Target, a transcription elongation factor GreA/GreB C-terminal domain-containing protein: MLARVLSYCNSASCFNHRLFQCQQHRVLQHPLLLSELMHRFEQLQRRASRIHPLAEVGSEITVRQVLSHGRAGKALTFQLVEPSRANPDRGQISYLSPIGLASLALPLGAEFSVFLGANESRWRLIALNRKGASNE

Starting binder, a 70-residue minibinder with three helices: SAREIVEENFRELSRRLMEKGSTMRDLKREFRAFLRRLRRKFEGAGSEEGLRILERIEAVYYPHYRGELQ

Co-folded model of the target and the binder:
């Protein structure tokens, strides 16, 4: 099940999978998911986030799937964006997508789970480039 | 029931969030207003069940929220 997420990426764009699609209705209509979002917003607002880089809106991040027994899976690079700017074909992934919500506000090296129903996938944040750090 | 009141207010919150767009600032503002509205309603009705539900929501959504209010 978990390996199938990456095996469906048989085109130039691996971001067509449900993990990367904005799920605004799901998040904004579910108290627990909305709570998770609000908690991550609070973490991003703290002064400490400016000292220790976190995956914030506008960040370009690289995540790698963690397979059974800790084996490394495929790595994917994308930009976290506001839902209105979501464009998975161009690697712009909404923080309301399953993987966007799960990775928001995480520091470099963090492991996290993403659930699609009962199916769990495990990931690690292996690269983080804050917007503005690349002098753009 | 208290649960039904929460569910109705969540549906209204969702409608407003879908209409107001998606910036972090707007989402936070609407969510805080929703929590205040529920608190007023349950306190006004003397609903202990409603306040317990609200406390659980607040503990999940804003882990530090209760500390600041107490």
């Amino acid at each position: 099940m978990l390996a199938r997420v990456l095996s469906y990426c048989n085109s130039a764009s691996c971001f067509n999978h449900r993990l990367f699609q904005c799920q605004q209705h799901r998040v904004l209509q579910h108290p627990l998911l909305l709570s998770e979002l609000m908690h991550r917003f609070e973490q991003l607002q703290r002064r400490a986030s400016r000292i220790h880089p976190l995956a914030e809106v506008g960040s370009e991040i690289t995540v790698r799937q963690v397979l059974s027994h800790g084996r490394a899976g495929k790595a994917l690079t994308f930009q976290l964006v506001e839902p209105s700017r979501a464009n998975p074909d161009r690697g712009q992934i909404s923080y309301l997508s399953p993987i966007g919500l799960a990775s928001l506000a995480l520091p470099l090296g963090a492991e996290f789970s993403v659930f699609l129903g009962a199916n769990e996938s495990r990931w690690r944040l292996i690269a983080l480039n804050r917007k503005g750090a690349s002098n753009e | 029931s208290a649960r039904e009141i929460v569910e109705e207010n969540f549906r209204e919150l969702s409608r407003r969030l879908m209409e107001k767009g998606s910036t972090m600032r707007d989402l936070k503002r609407e969510f805080r207003a929703f929590l205040r509205r529920l608190r007023r309603k349950f306190e006004g009705a003397g609903s202990e069940e409603g306040l317990r539900i609200l406390e659980r929501i607040e503990a999940v959504y804003y882990p530090h929220y209760r500390g600041e209010l107490q």

The site lay mainly along a helical stretch of the target, from Q24 to Q45, where hydrophobic side chains mingle with polar and charged ones. Every structure here was computed, and every verdict on binding is a prediction from a modelled interface, not a measurement. Each variant was built on, and compared with, the best design so far, called the incumbent.

## Variant 1

F31Q appeared unfavorable to predicted binding. It replaced an aromatic ring in the binder's second helix with a polar amide. Neither the start nor the variant had a reliable pose, so contacts could not explain the decline.

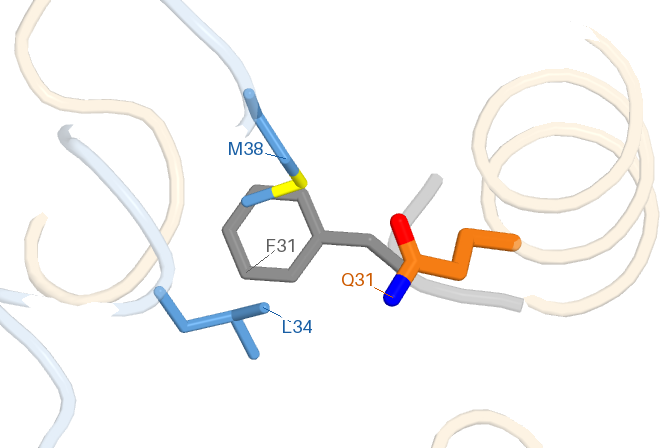
F31Q near target L34 and M38, with the old side chain gray, the new one orange and target residues blue. The close-ups each come from a single predicted structure, whose polar contacts are dashed; the text counts only contacts that most of the models share.

## Variant 2

F10M/F31M/R32E was classed as reducing predicted affinity. Two rings in the first and second helices became flexible methionines, and a positive charge turned negative. The pose remained uncertain, and no single substitution could be blamed.

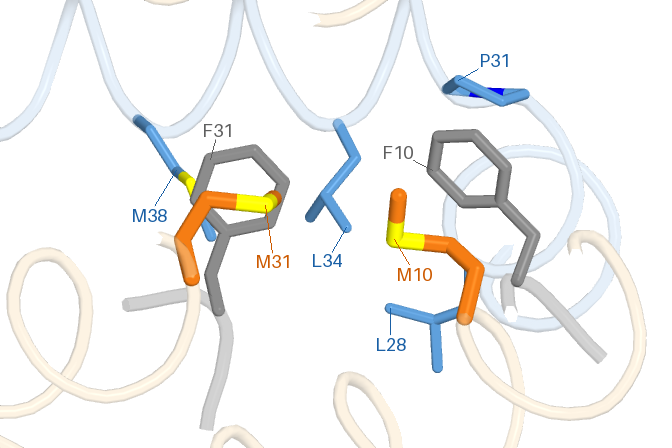
F10M and F31M near target L28, P31, L34 and M38.

## Variant 3

Introduced into the starting binder, F31L was a predicted setback. Leucine kept the position hydrophobic, hinting that the size or shape of the ring mattered, although there was still no dependable pose.

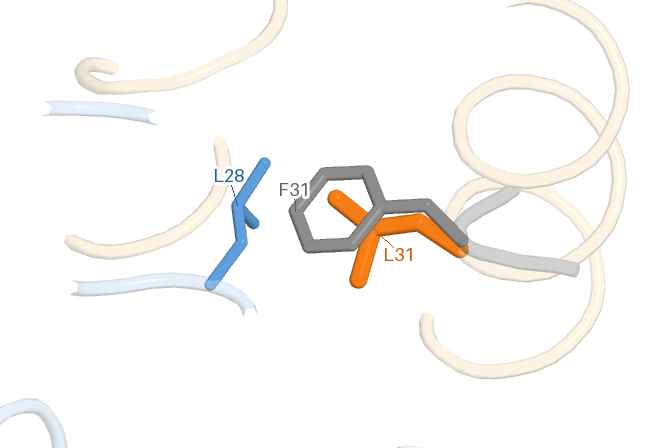
F31L near target L28, with the old binder overlaid on the new pose.

## Variant 4

The L17N/L27S/I57N variant was predicted to bind less strongly than the incumbent. Each helix lost a hydrophobic side chain to a small polar one, which might have loosened the bundle. No trustworthy placement emerged.

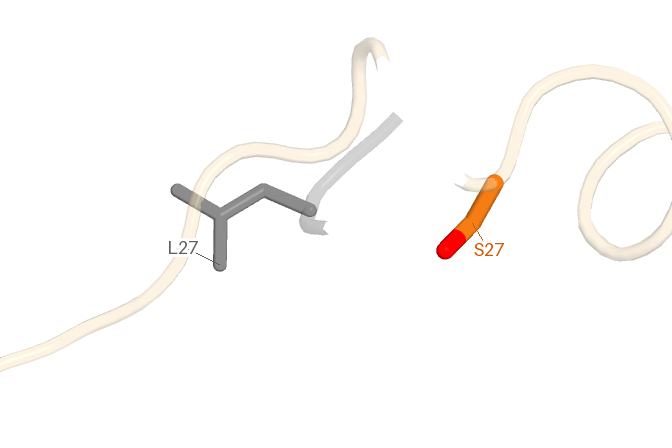
L27S, with the old binder overlaid on the new pose and no target residue close enough to draw.

## Variant 5

S22D/F31A/Y61D also seemed unfavorable to modelled binding. It removed rings from the second and third helices and added two negative charges, one in a loop. With the pose unresolved, the cause stayed open.

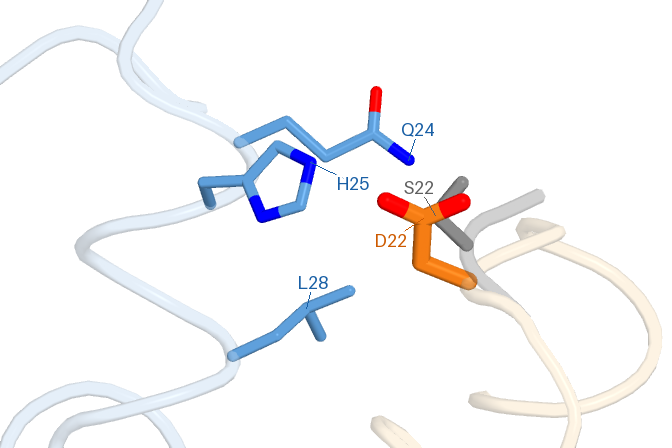
S22D near target Q24, H25 and L28, with the old binder overlaid on the new pose.

## Variant 6

I57F was classed as enhancing predicted affinity and became the incumbent. The binder now had a credible pose, with F57 in the third helix lying against target P31. Aromatic faces pair well with proline rings, so this contact may have helped anchor it.

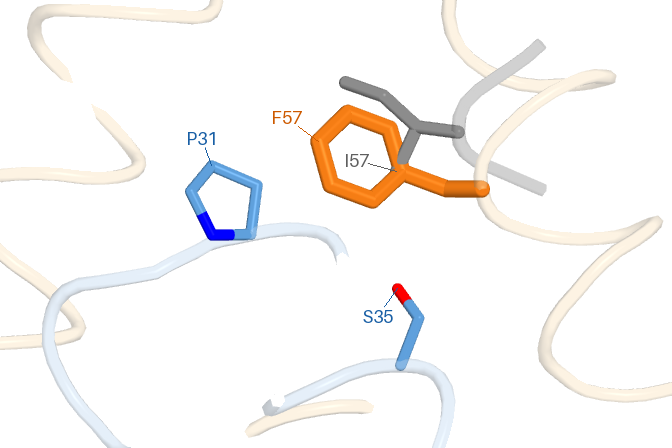
I57F near target P31 and S35.

## Variant 7

In this binder, L27V was predicted to be neutral and was not kept. L27, in the second helix, had rested on target F41; valine reached target L37 and M38 as well. Binder S22 and Y65 also gained contacts, yet the longer contact list brought no clear advantage.

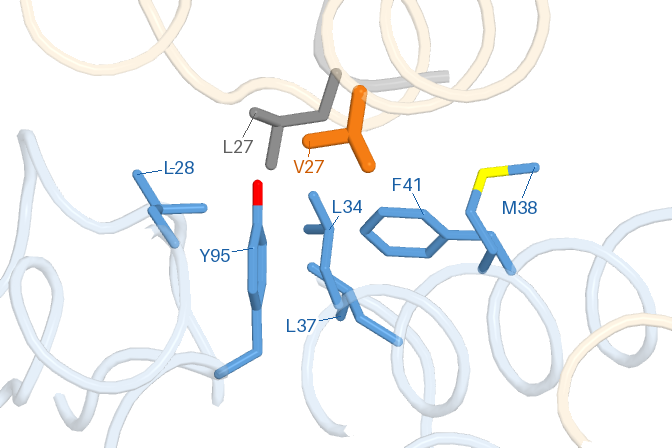
L27V near target L37, M38 and F41.

## Variant 8

The P63G variant was predicted to bind far more strongly and replaced the incumbent. P63, in the loop after the third helix, had packed against target H39, which glycine only grazed. The contacts did not explain the gain; perhaps removing proline's backbone constraint let the tail settle better.

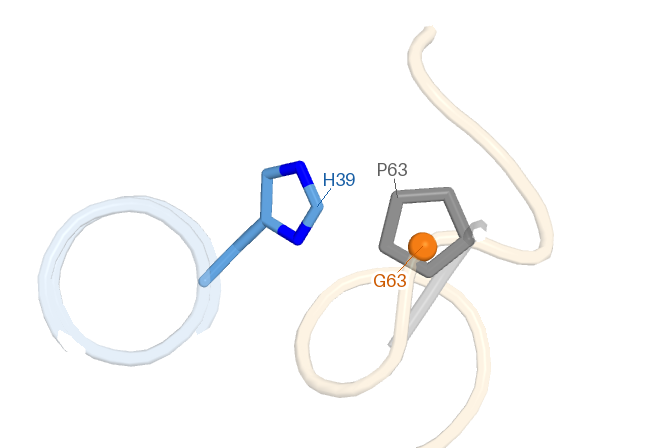
P63G beside target H39.

## Variant 9

N9Y appeared strongly unfavorable to predicted binding. Neither side chain at this first-helix position held a steady target contact, and binder S22 even gained a backbone hydrogen bond to target Y95. The bulky ring may have disturbed the binder's own packing, but the contacts offered no explanation.

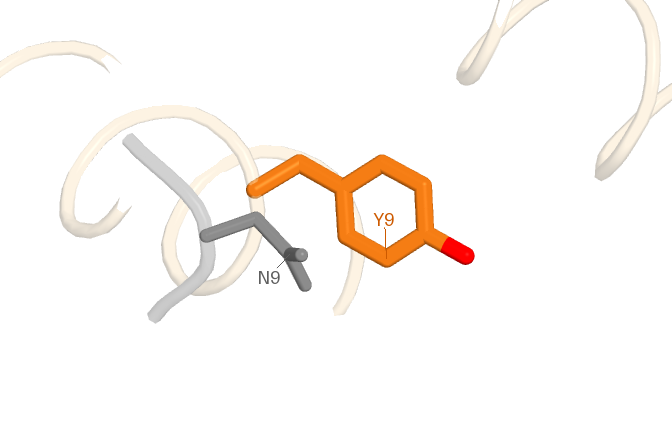
N9Y, with no target residue close enough to draw.

## Variant 10

R32H/L69Y/Q70L was classed as sharply reducing predicted affinity. Binder R32 had formed a salt bridge with target E42, which the shorter, mostly uncharged histidine scarcely reached. In the tail, Y69 stayed unengaged while L70 gained packing on target E36. Binder M24 also lost a backbone hydrogen bond to target E82. The broken salt bridge was a plausible cost, but was not tested alone.

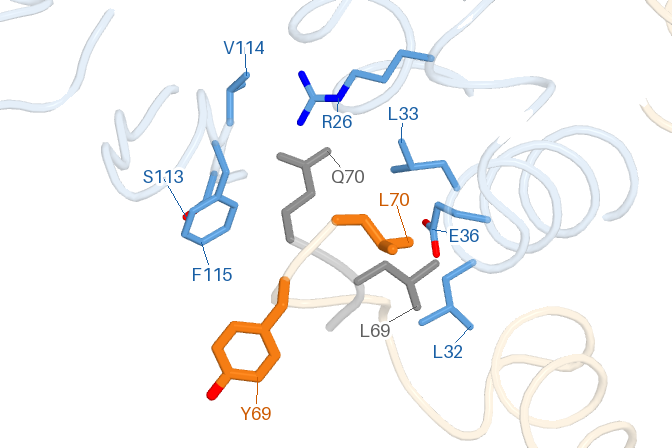
Q70L and L69Y near target L32, L33, E36 and F115.

## Variant 11

Introduced into the incumbent, F10Q was a predicted setback. Binder F10 had spread across target L28, Q29, H30, P31 and L34. Glutamine kept Q29 and P31 and hydrogen-bonded to the Q29 backbone, while binder S14 lost its hydrogen bond to the backbone of target L28. In this background, the new polar contact apparently did not repay the losses.

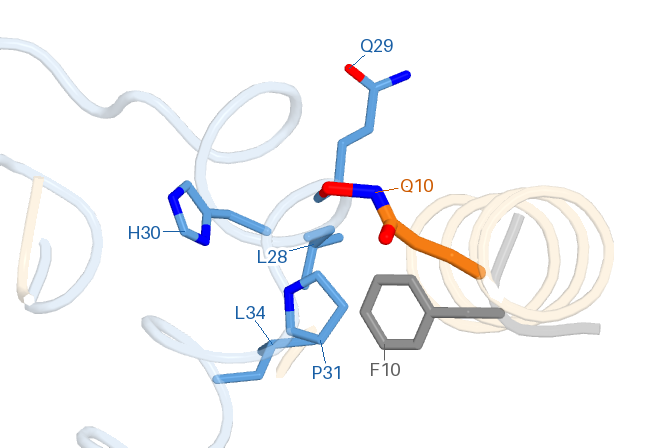
F10Q near target L28, Q29, H30, P31 and L34.

## Variant 12

The M18P/L27F/L69F variant was predicted to bind far less strongly, and no longer had a reliable pose. Binder M18 had lain against target Q24, H25, L28 and Q29, and binder L27 against target F41. Proline could have disrupted the first helix, or F27 crowded the interface; the two could not be separated from each other or from L69F.

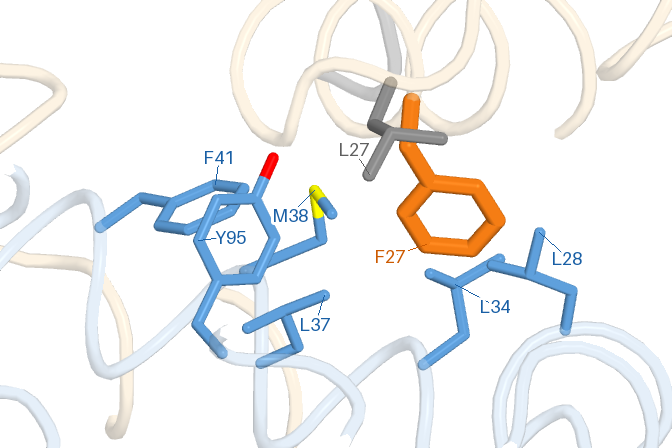
L27F near target L37, M38 and F41, with the variant overlaid on the earlier design's pose.

## Variant 13

M18Q/L27M/K28I seemed favorable to modelled binding, and all three substitutions were carried forward. Binder Q18 retained only target L28, while M27 reached target M38 as well as F41. Binder K28 had packed on target M38, formed a salt bridge with E42 and hydrogen-bonded to Q45; isoleucine instead packed against target F41 and E42.

Binder L13 and L17 also came to rest on target L34, and binder M24 on target L44. Broader hydrophobic packing probably outweighed the lost polar contacts, though the credit belonged to the set.

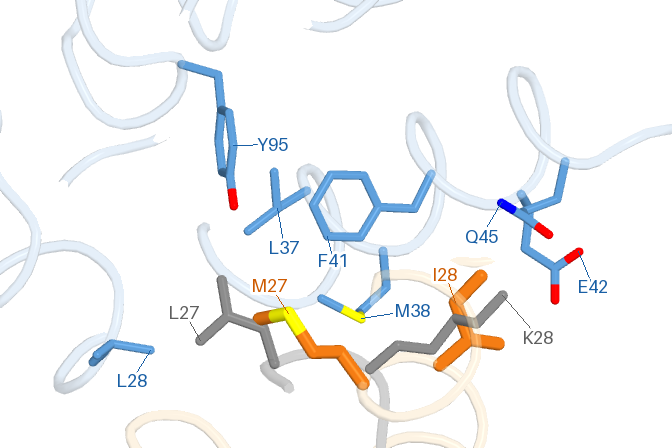
K28I and L27M near target M38, F41, E42 and Q45.

## Variant 14

M24P was classed as neutral for predicted affinity and was set aside. Methionine had covered target F41, L44 and Q45, whereas proline kept only F41, suggesting the other contacts were dispensable. Proline is often tolerated near the start of a helix, as it was here in the second.

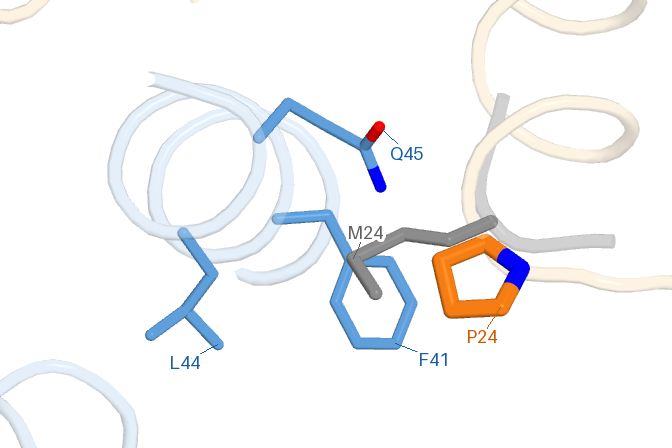
M24P near target F41, L44 and Q45.

## Variant 15

In this binder, R25E/Y62K/G67A made little predicted difference and was not adopted. Binder positions 25 and 62 only brushed target Q45 and H39, respectively, before and after, which may be why they tolerated changes of charge. In the tail, A67 packed on target L32 and L33, where glycine had made no lasting contact.

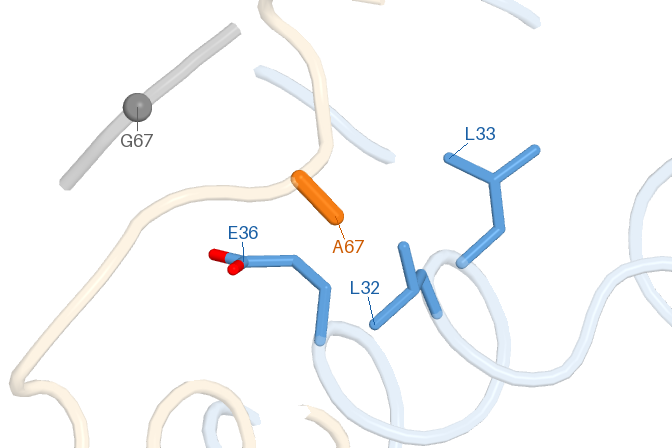
G67A near target L32, L33 and E36, with the old binder overlaid on the new pose.

## Variant 16

The S14A/G67A/E68P variant was predicted to bind more strongly and became the incumbent. Binder A14 gave up serine's hydrogen bond to the backbone of target L28 but kept the packing. Binder A67 met target L32 and made a backbone hydrogen bond to target E36. Binder E68 had rested on target F115, whereas P68 only skimmed target L33.

Nearby, binder R66 gained a salt bridge with target E36, and binder L69 settled on target L101 and A102. Alanine and proline may have stiffened the tail in a useful shape, although G67A had brought no net gain with its earlier partners.

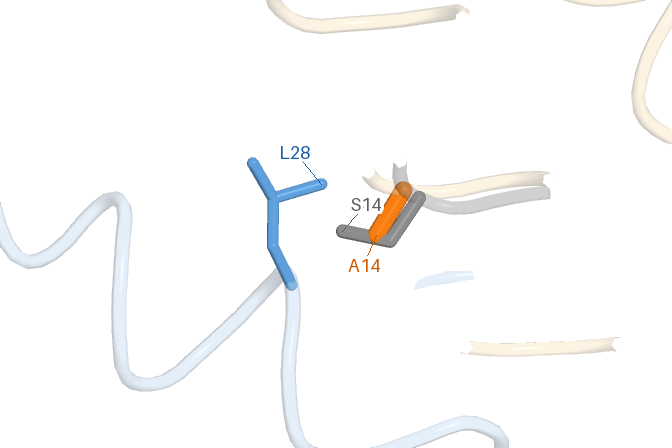
S14A beside target L28.

## Variant 17

F10Q, placed in the new incumbent, appeared inconsequential for predicted binding and was not kept. The ring's broad contact again shrank to target Q29 and P31, this time with a hydrogen bond to the backbone of target L28. Binder R32 also lost its salt bridge with target E42. Since this substitution had been a setback earlier, the added contacts elsewhere may have made F10 less critical.

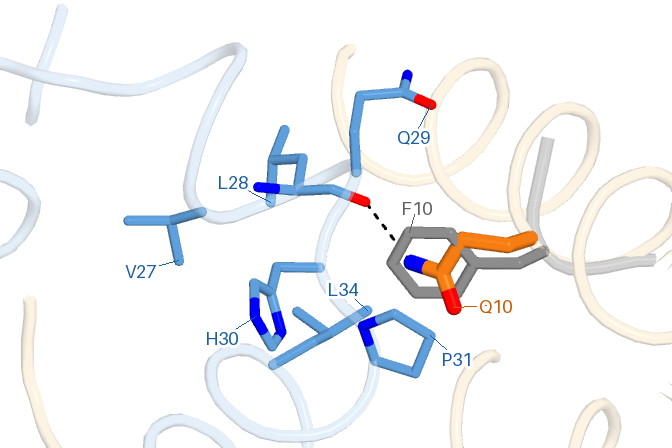
F10Q near target L28, Q29, P31 and L34.

## Variant 18

R56M was classed as neutral for predicted affinity, leaving the incumbent unchanged. Both side chains at this third-helix position made only glancing contact with target L32, so the hydrophobic replacement probably had little to bury.

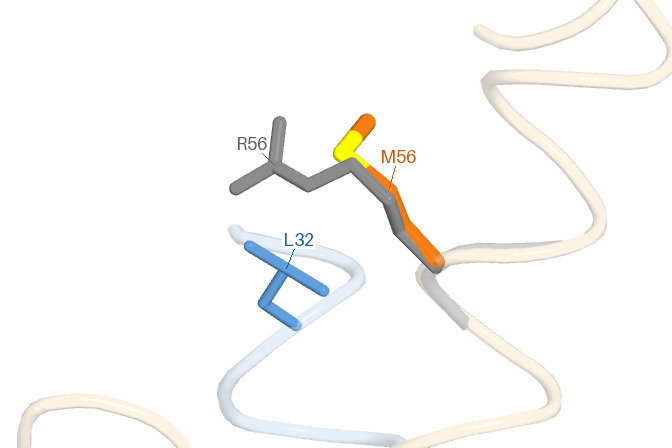
R56M beside target L32.

## Variant 19

Introduced into the incumbent, L69F was predicted to be neutral and was not retained. Leucine had packed on target E36, L101 and A102. Phenylalanine kept L101 and added a backbone-to-backbone hydrogen bond with target F115, apparently an even trade.

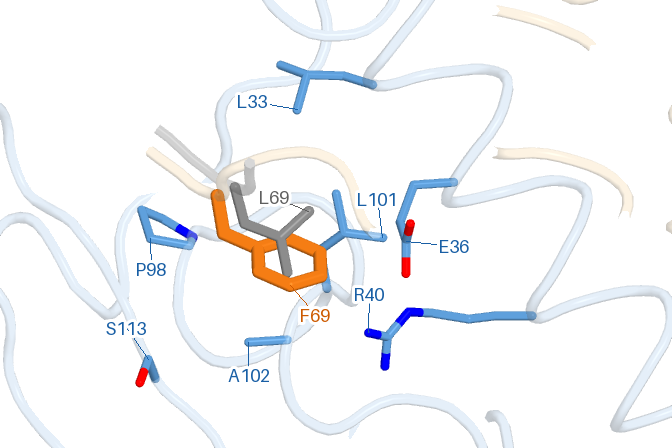
L69F near target E36, L101 and A102.

## The resulting binder

The best design overall was variant 16: SAREIVEENFRELARRLQEKGSTMRDMIREFRAFLRRLRRKFEGAGSEEGLRILERFEAVYYGHYRAPLQ

It carried S14A/M18Q/L27M/K28I/I57F/P63G/G67A/E68P, had a confidently modelled interface, and was predicted to bind far better than the start.

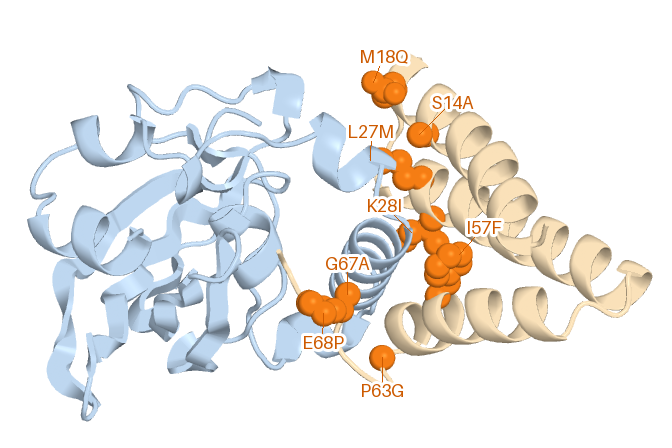
The final complex, with the target pale blue, the binder pale orange and side chains that differ from the start as orange spheres.

The predictions favored hydrophobic coverage along the target's helical stretch. Binder F10, L13, A14 and L17 covered the patch around target L28 and L34, while binder M24, M27 and I28 gathered around target F41. Phenylalanine was favored at binder position 57, against target P31 and L32, and at position 31, against target L34, S35 and M38, though the substitutions at 31 were tested only before a reliable pose existed.

Polar partners flanked this core: binder R32 paired with target E42, binder R66 with target E36, and binder Y61 hydrogen-bonded to target H39 and E42. The tail did best with glycine at 63, followed by A67 and P68, with leucine or phenylalanine at 69 reaching target L101.

The predictions argued against replacing binder F31 or putting tyrosine at position 9. Less certainly, because they came in combinations, they disfavored proline at 18, a ring at 27, polar residues at 17, 27 and 57, and the loss of arginine at 32. Changes at the peripheral binder positions 25, 56 and 62 offered little predicted benefit.